User: The target is a HicB-like antitoxin domain protein from Companilactobacillus mishanensis, and the binder is an antibody Fv.

Target sequence: MKAVYPVTMIKCDRDYSPYYINIPDFDFSFHAENIVDAMETARQNICKRIMKLNREGKVIPKSNSIIPTTYQSDIITLIDIDTDKYLNLPEKKRFKVMF

Starting Fv: VH: EVKLEESGGGLVQPGGSMKLSCAASGFDFDLYGMDWVRQSPEKGLEWVAEISFGGPSYAIHYAESVKGRFTVSRDDSKSSVYLQMNSLRAEDTGIYYCSGGNWRYWGQGTLVTVSA VL: QVVLTQSPGIMSASPGEKVTITCSASSSIVGVYWFQQKPGTSPKLWIYSTSKLASGVPARFRGSGSGTSYSLTISRMEAEDAATYYCQQDFYFPFTFGGGTKLEIK

Here is the predicted structure of the unmutated complex.
Amino acid sequence: MKAVYPVTMIKCDRDYSPYYINIPDFDFSFHAENIVDAMETARQNICKRIMKLNREGKVIPKSNSIIPTTYQSDIITLIDIDTDKYLNLPEKKRFKVMF
Amino acid sequence: EVKLEESGGGLVQPGGSMKLSCAASGFDFDLYGMDWVRQSPEKGLEWVAEISFGGPSYAIHYAESVKGRFTVSRDDSKSSVYLQMNSLRAEDTGIYYCSGGNWRYWGQGTLVTVSA
Amino acid sequence: QVVLTQSPGIMSASPGEKVTITCSASSSIVGVYWFQQKPGTSPKLWIYSTSKLASGVPARFRGSGSGTSYSLTISRMEAEDAATYYCQQDFYFPFTFGGGTKLEIK
């Protein structure tokens, strides 16, 4: 399954792991040390959540390219995912596939 | 059904050590950071530590009051998070909870009493 | 650190009464969590992302606010709503909780 989802980020000036990340379509948030790790974590997490929802026969959030206007953020990006490619990636992959 | 279950609390003397465990089931443990929170009548709810997810390197953060004395760790293969507490003080007394799922899940808590 | 100040510390309400509990942050944050706790139990997530109700929370609860000012409102108090309510923020380390508001039924 291929899809895109918006991800919002706020940089907190004084924190270790200074990026606060929110993934609205999955009601999920986390902190990250840098943008690259945030994007990789978001992609992996979204794919794992989609695969769990599919296994359970639950509704998967539709692909969403609409930029959220109700979230405070310093950075907004679209994260592309491909659940078929997620199953074949090594756990320690250092290169991201963009679609 | 999601379940978090803390263990390892009890009575300990000042300067002593104790290790708490939290066993998780029923949710995707490896997709969430885990937090320790303690509660006492004097200070209410107080965040203690967080360990991130997504290894092999986890980001870890501590409350200033426990830095250098407490160590948080996790084992994703056992769906467990741990809190090693050293150089314990009377002010560390309280009920210790683990929490996960972006605060959706809490254990029942384990009582730690630090008293001479 | 971000200090969360809850008001009032204790309040009573009659059944059917509208209840409002406030949480004031010492510096601007992007949202709060609210927890309900009854004696002898652990905290339960009640409201997240300022205004979203956690699973199983009655529709009479509402969360609102932005910046430094947040609130939890019960449109019509029920006996089961008697509990202590805590606000919390997890944007800035260290994460912090409010001091709690004990809500009693008259």

Where is the site?

Model: It spans target strands carrying Asp27 through His31, a helical face with Thr41, Asn45, Lys48, Arg49 and Lys52, and nearby loops. Numbering is sequential along each chain, rather than an antibody scheme. All structures and binding effects here are computed and have not been tested experimentally.

User: What does light F93P do?

Model: It is predicted to weaken binding greatly. In CDR-L3, Phe93 packs against target Asp15 and His31 and makes a backbone hydrogen bond to Asp15. Proline yields no reliable pose, perhaps because it removes the aromatic ring and constrains the backbone.

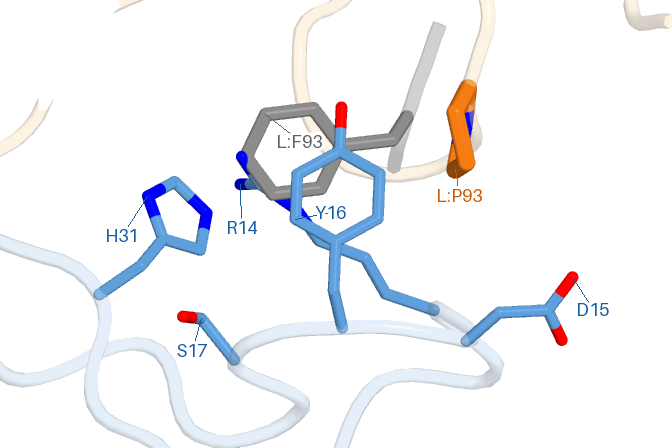
Light F93P near target Asp15 and His31, with the old side chain gray, the new orange and target residues blue. Here and below, any dashes link polar atoms that lie close in one sampled model; the text follows the consensus of the predictions, so the two can differ.

User: And heavy L31Q?

Model: Predicted affinity falls sharply. Leu31 in CDR-H1 rests against target Lys48, and its backbone hydrogen-bonds to Asn45. The model cannot place this candidate confidently; polar glutamine may be a poor partner for lysine's hydrocarbon stem.

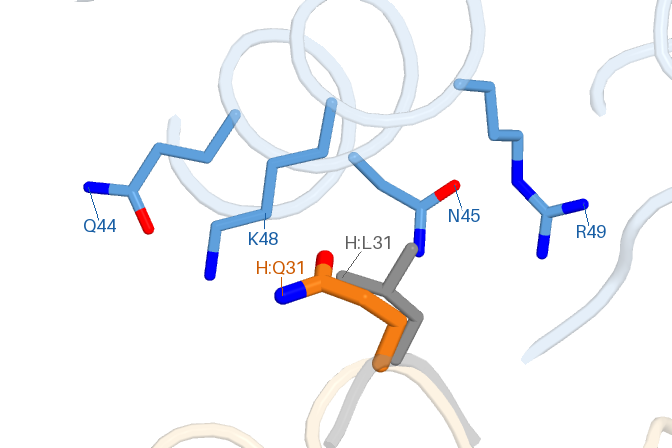
Heavy L31Q laid onto the parent's pose, near target Asn45, Lys48 and Arg49.

User: What about heavy F53Y?

Model: That is a large predicted loss. Phe53 in CDR-H2 nestles against target Phe28, Phe30 and Thr41. Tyrosine gives no dependable pose, suggesting that this largely nonpolar patch accommodates an added hydroxyl poorly.

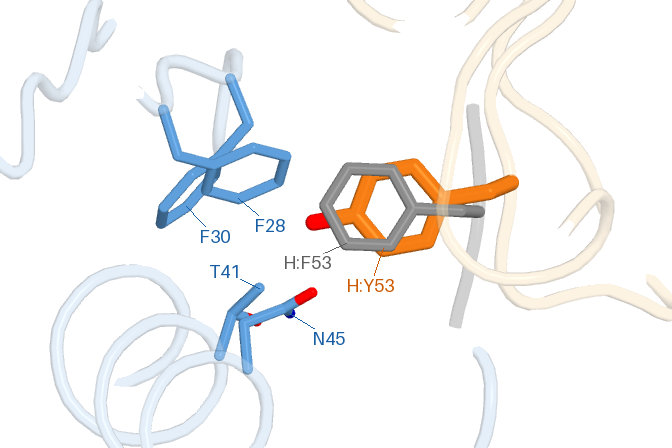
Heavy F53Y beside target Phe28, Phe30 and Thr41.

User: How does heavy L31G fare?

Model: It is predicted to impair binding, though less than glutamine. Glycine only grazes target Phe28, Asn45, Lys48 and Arg49, while heavy Asp28 trades packing on Lys52 for packing and a salt bridge with Lys48. Both substitutions suggest that leucine's nonpolar bulk is useful.

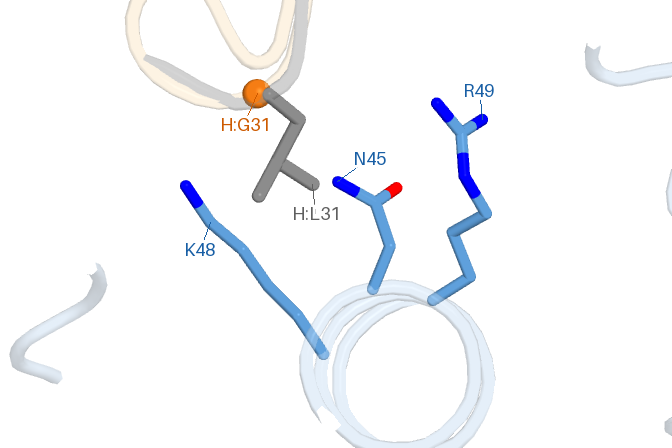
Heavy L31G near target Asn45, Lys48 and Arg49.

User: What happens with light V30Q+Y92W?

Model: This candidate is far less likely to bind, by the model. Val30 in CDR-L1 contacts target Ile10 and Gln72, and Tyr92 in CDR-L3 contacts Cys12. Both replacements are bigger and might crowd the site, but there is no trustworthy pose and their effects cannot be separated.

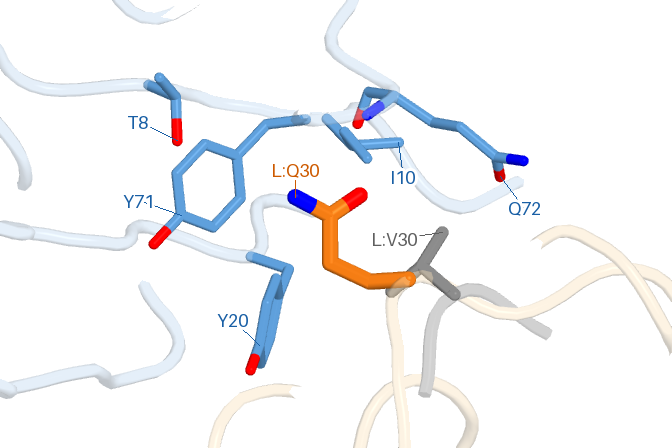
Light V30Q near target Ile10 and Gln72.

User: And light F91V?

Model: It is predicted to strengthen binding and becomes the parent. Like phenylalanine, valine at this CDR-L3 position packs against target Tyr20 and keeps a backbone hydrogen bond to His31, so the ring appears dispensable. Backbone bonds from heavy Leu31 to target Asn45 and light Asp90 to target His31 disappear, leaving the gain unexplained by contacts.

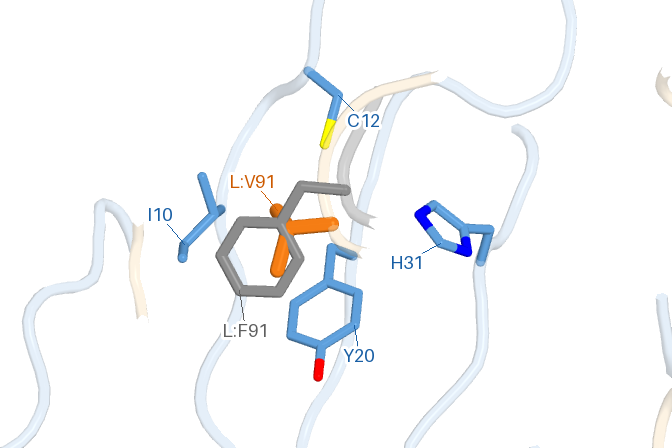
Light F91V beside target Tyr20 and His31.

User: What does heavy D30L do?

Model: Predicted affinity falls. Asp30 in CDR-H1, initially salt-bridged to target Lys48, only brushes it in the parent. Leucine makes no lasting contact, although heavy His61 gains a hydrogen bond to target Tyr16's backbone. A negative charge near the lysine may help even without close pairing.

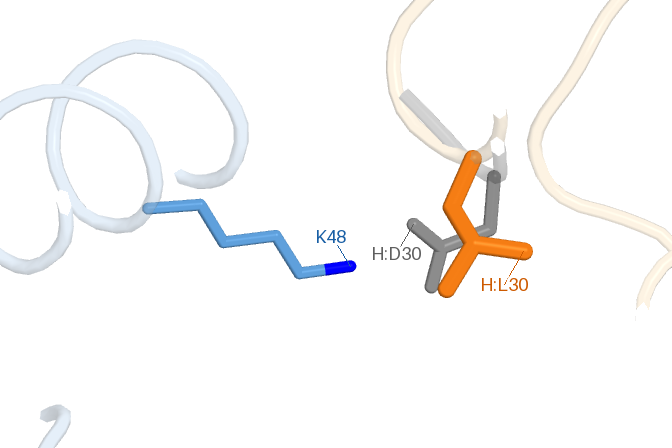
Heavy D30L near target Lys48.

User: How about heavy F53W+G55L?

Model: The pair is predicted to weaken binding. The pose shifts, and Trp53 contacts target Thr41 and Asn45, giving up Phe28 and Phe30. Leu55, also in CDR-H2, reaches target Asp37 where glycine had no steady contact. Lost aromatic packing is a plausible cause, though neither mutation is isolated.

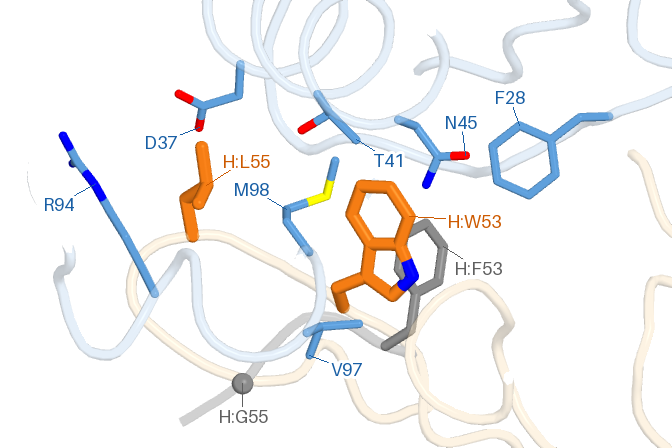
Heavy F53W+G55L with target Phe28, Asp37, Thr41 and Asn45.

User: And light S28T?

Model: Predicted binding is essentially unchanged, and the parent stays. Ser28 in CDR-L1 skims target Gln72, while threonine has no persistent contact. A few contacts elsewhere come and go, but this peripheral position seems to contribute little.

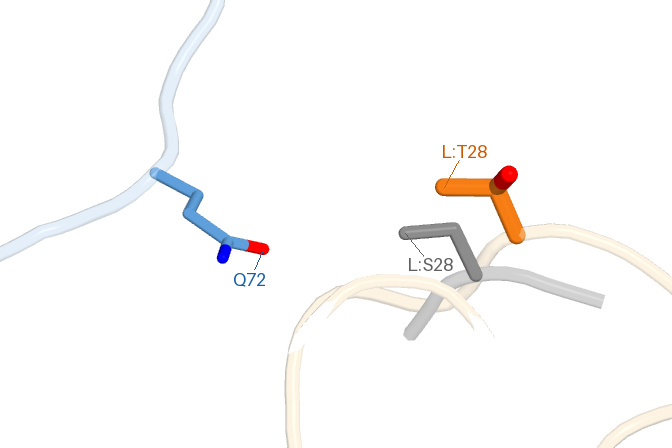
Light S28T near target Gln72.

User: What about heavy G55L + light V91F?

Model: Predicted affinity drops steeply. Leu55 contacts target Phe95 and forms a backbone bond with Lys96, near the target's C terminus. The restored Phe91 keeps target Tyr20 and His31 and adds Ile10 and Cys12. These extra contacts do not explain the loss, although undoing the favorable valine mutation may contribute.

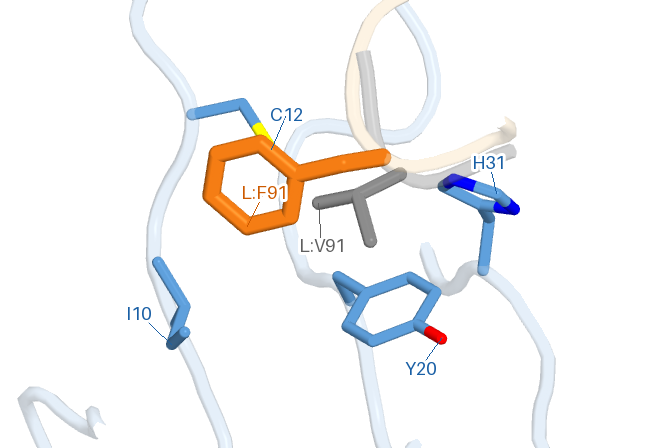
Light V91F among target Ile10, Cys12, Tyr20 and His31.

User: How does heavy N102W+R104H fare?

Model: It is predicted to impair binding severely. In CDR-H3, Asn102 and Arg104 hydrogen-bond to the backbone of target Ser29 and Asp27, respectively. No credible pose emerges. Bulky tryptophan and shorter histidine may fail to reproduce those bonds, and either could be responsible.

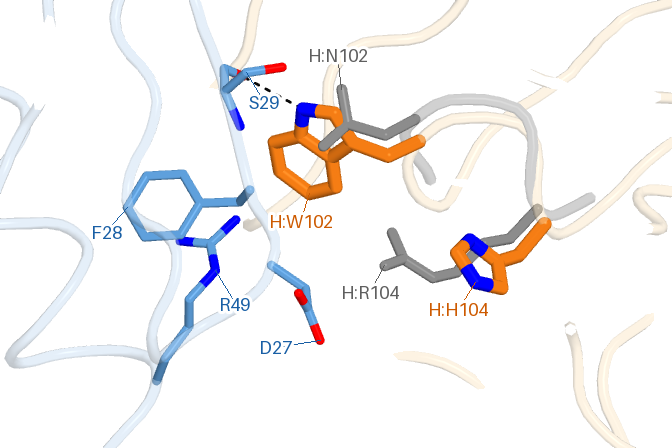
Heavy N102W+R104H beside target Asp27, Phe28 and Ser29.

User: And heavy G55L + light Y92K?

Model: The result is a predicted loss. In a shifted pose, Leu55 packs against target Gln44 and makes a backbone bond to Thr41, while Lys92 retains tyrosine's contact with Cys12. Leu55 has now found different partners in three unfavorable candidates, so it may disturb the loop's fit, but it never appears alone.

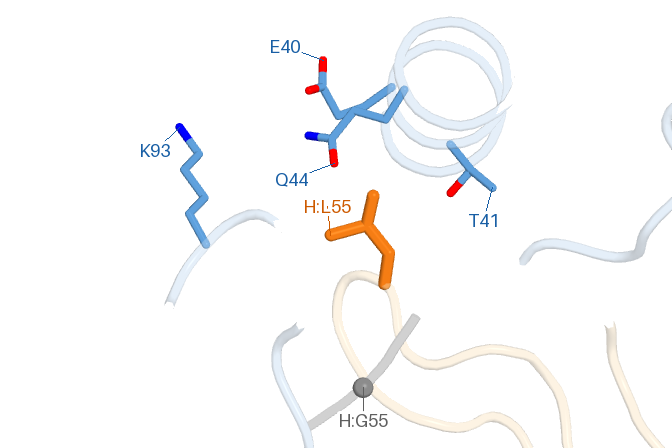
Heavy G55L near target Thr41 and Gln44, with the old binder laid onto the new pose.

User: What does heavy G54S + light F93Y do?

Model: This candidate is more likely to bind, by the model, and becomes the parent. Ser54 in CDR-H2 lightly touches target Lys48, where glycine had no steady contact. Tyr93 loses the parent's packing on target Arg14 but keeps His31 and adds a hydrogen bond to it.

The pose shifts, bringing heavy Leu31 against target Arg49 and heavy Pro56 against target Asp37, while heavy Asp28 approaches the like-charged target Glu56. The new hydrogen bond may help, but neither mutation can take sole credit.

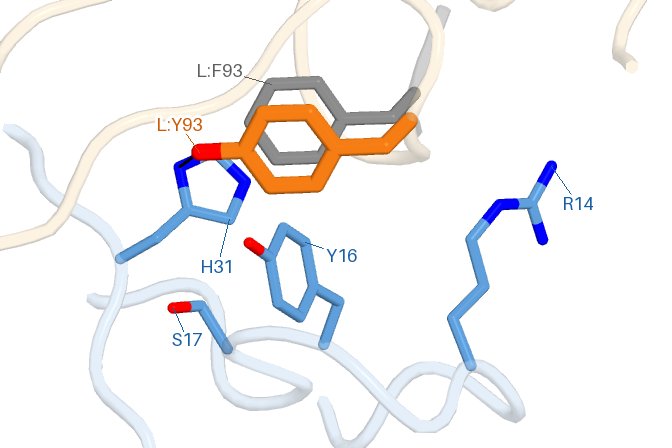
Light F93Y near target Arg14 and His31.

User: What about heavy E50Y + light D90M?

Model: Binding is predicted to weaken. Neither residue at position 50 in CDR-H2 holds a target contact, and Met90 in CDR-L3 keeps aspartate's backbone bond to target His31. The contacts offer no explanation; the larger, uncharged side chains might alter how the loops are supported.

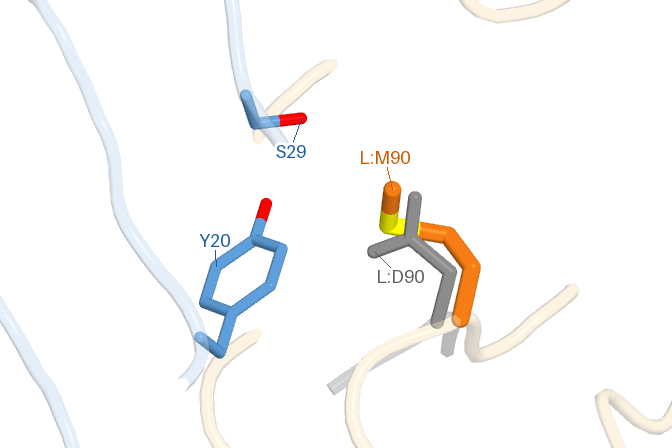
Light D90M near target Tyr20 and Ser29.

User: And light Y48D+S49A?

Model: Predicted affinity falls. Framework Tyr48 packs against and hydrogen-bonds to target Asp27; aspartate loses both interactions and may be repelled by its charge. Position 49 in CDR-L2 has no steady contact either way, making Y48D the likelier cause, though it is not isolated.

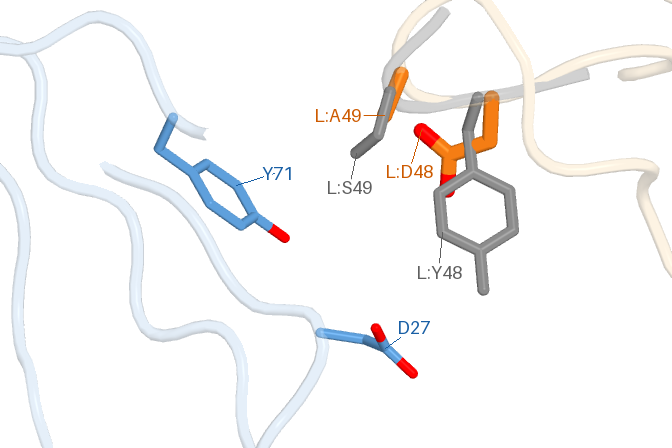
Light Y48D+S49A near target Asp27 and Tyr71.

User: Which design is best overall?

Model: The one carrying light F91V+F93Y and heavy G54S. It has a confidently modeled interface and a large predicted gain over the start.

Final Fv: VH: EVKLEESGGGLVQPGGSMKLSCAASGFDFDLYGMDWVRQSPEKGLEWVAEISFSGPSYAIHYAESVKGRFTVSRDDSKSSVYLQMNSLRAEDTGIYYCSGGNWRYWGQGTLVTVSA VL: QVVLTQSPGIMSASPGEKVTITCSASSSIVGVYWFQQKPGTSPKLWIYSTSKLASGVPARFRGSGSGTSYSLTISRMEAEDAATYYCQQDVYYPFTFGGGTKLEIK

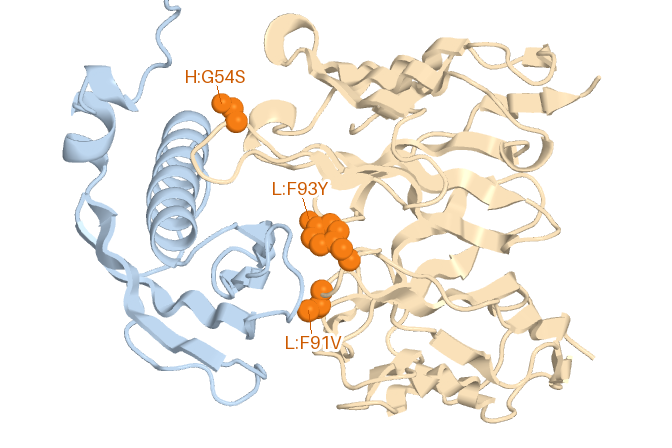
The final complex, with the target pale blue, the binder pale orange and side chains differing from the start as orange spheres.

User: What does this target want from a binder?

Model: The predictions favor nonpolar packing surrounded by polar contacts. On the heavy chain, that means Phe53 against target Phe28 and Phe30, Leu31 along Lys48 and Arg49, and Tyr32 hydrogen-bonded to Arg49. Heavy Asp28 pairs with target Lys52, Asp30 is worth retaining, and Asn102 and Arg104 bond to the target's strand backbone.

On the light chain, they favor Tyr48 and positively charged Lys52 at target Asp27, compact Val91 against Tyr20, and an aromatic residue at position 93 against His31, with tyrosine favored alongside heavy Ser54.

They disfavor proline at light 93, glutamine or glycine at heavy 31, and tyrosine at heavy 53. On evidence from combined mutations only, they also argue against extra bulk at heavy 53, 55 and 102 and an acidic residue at light 48.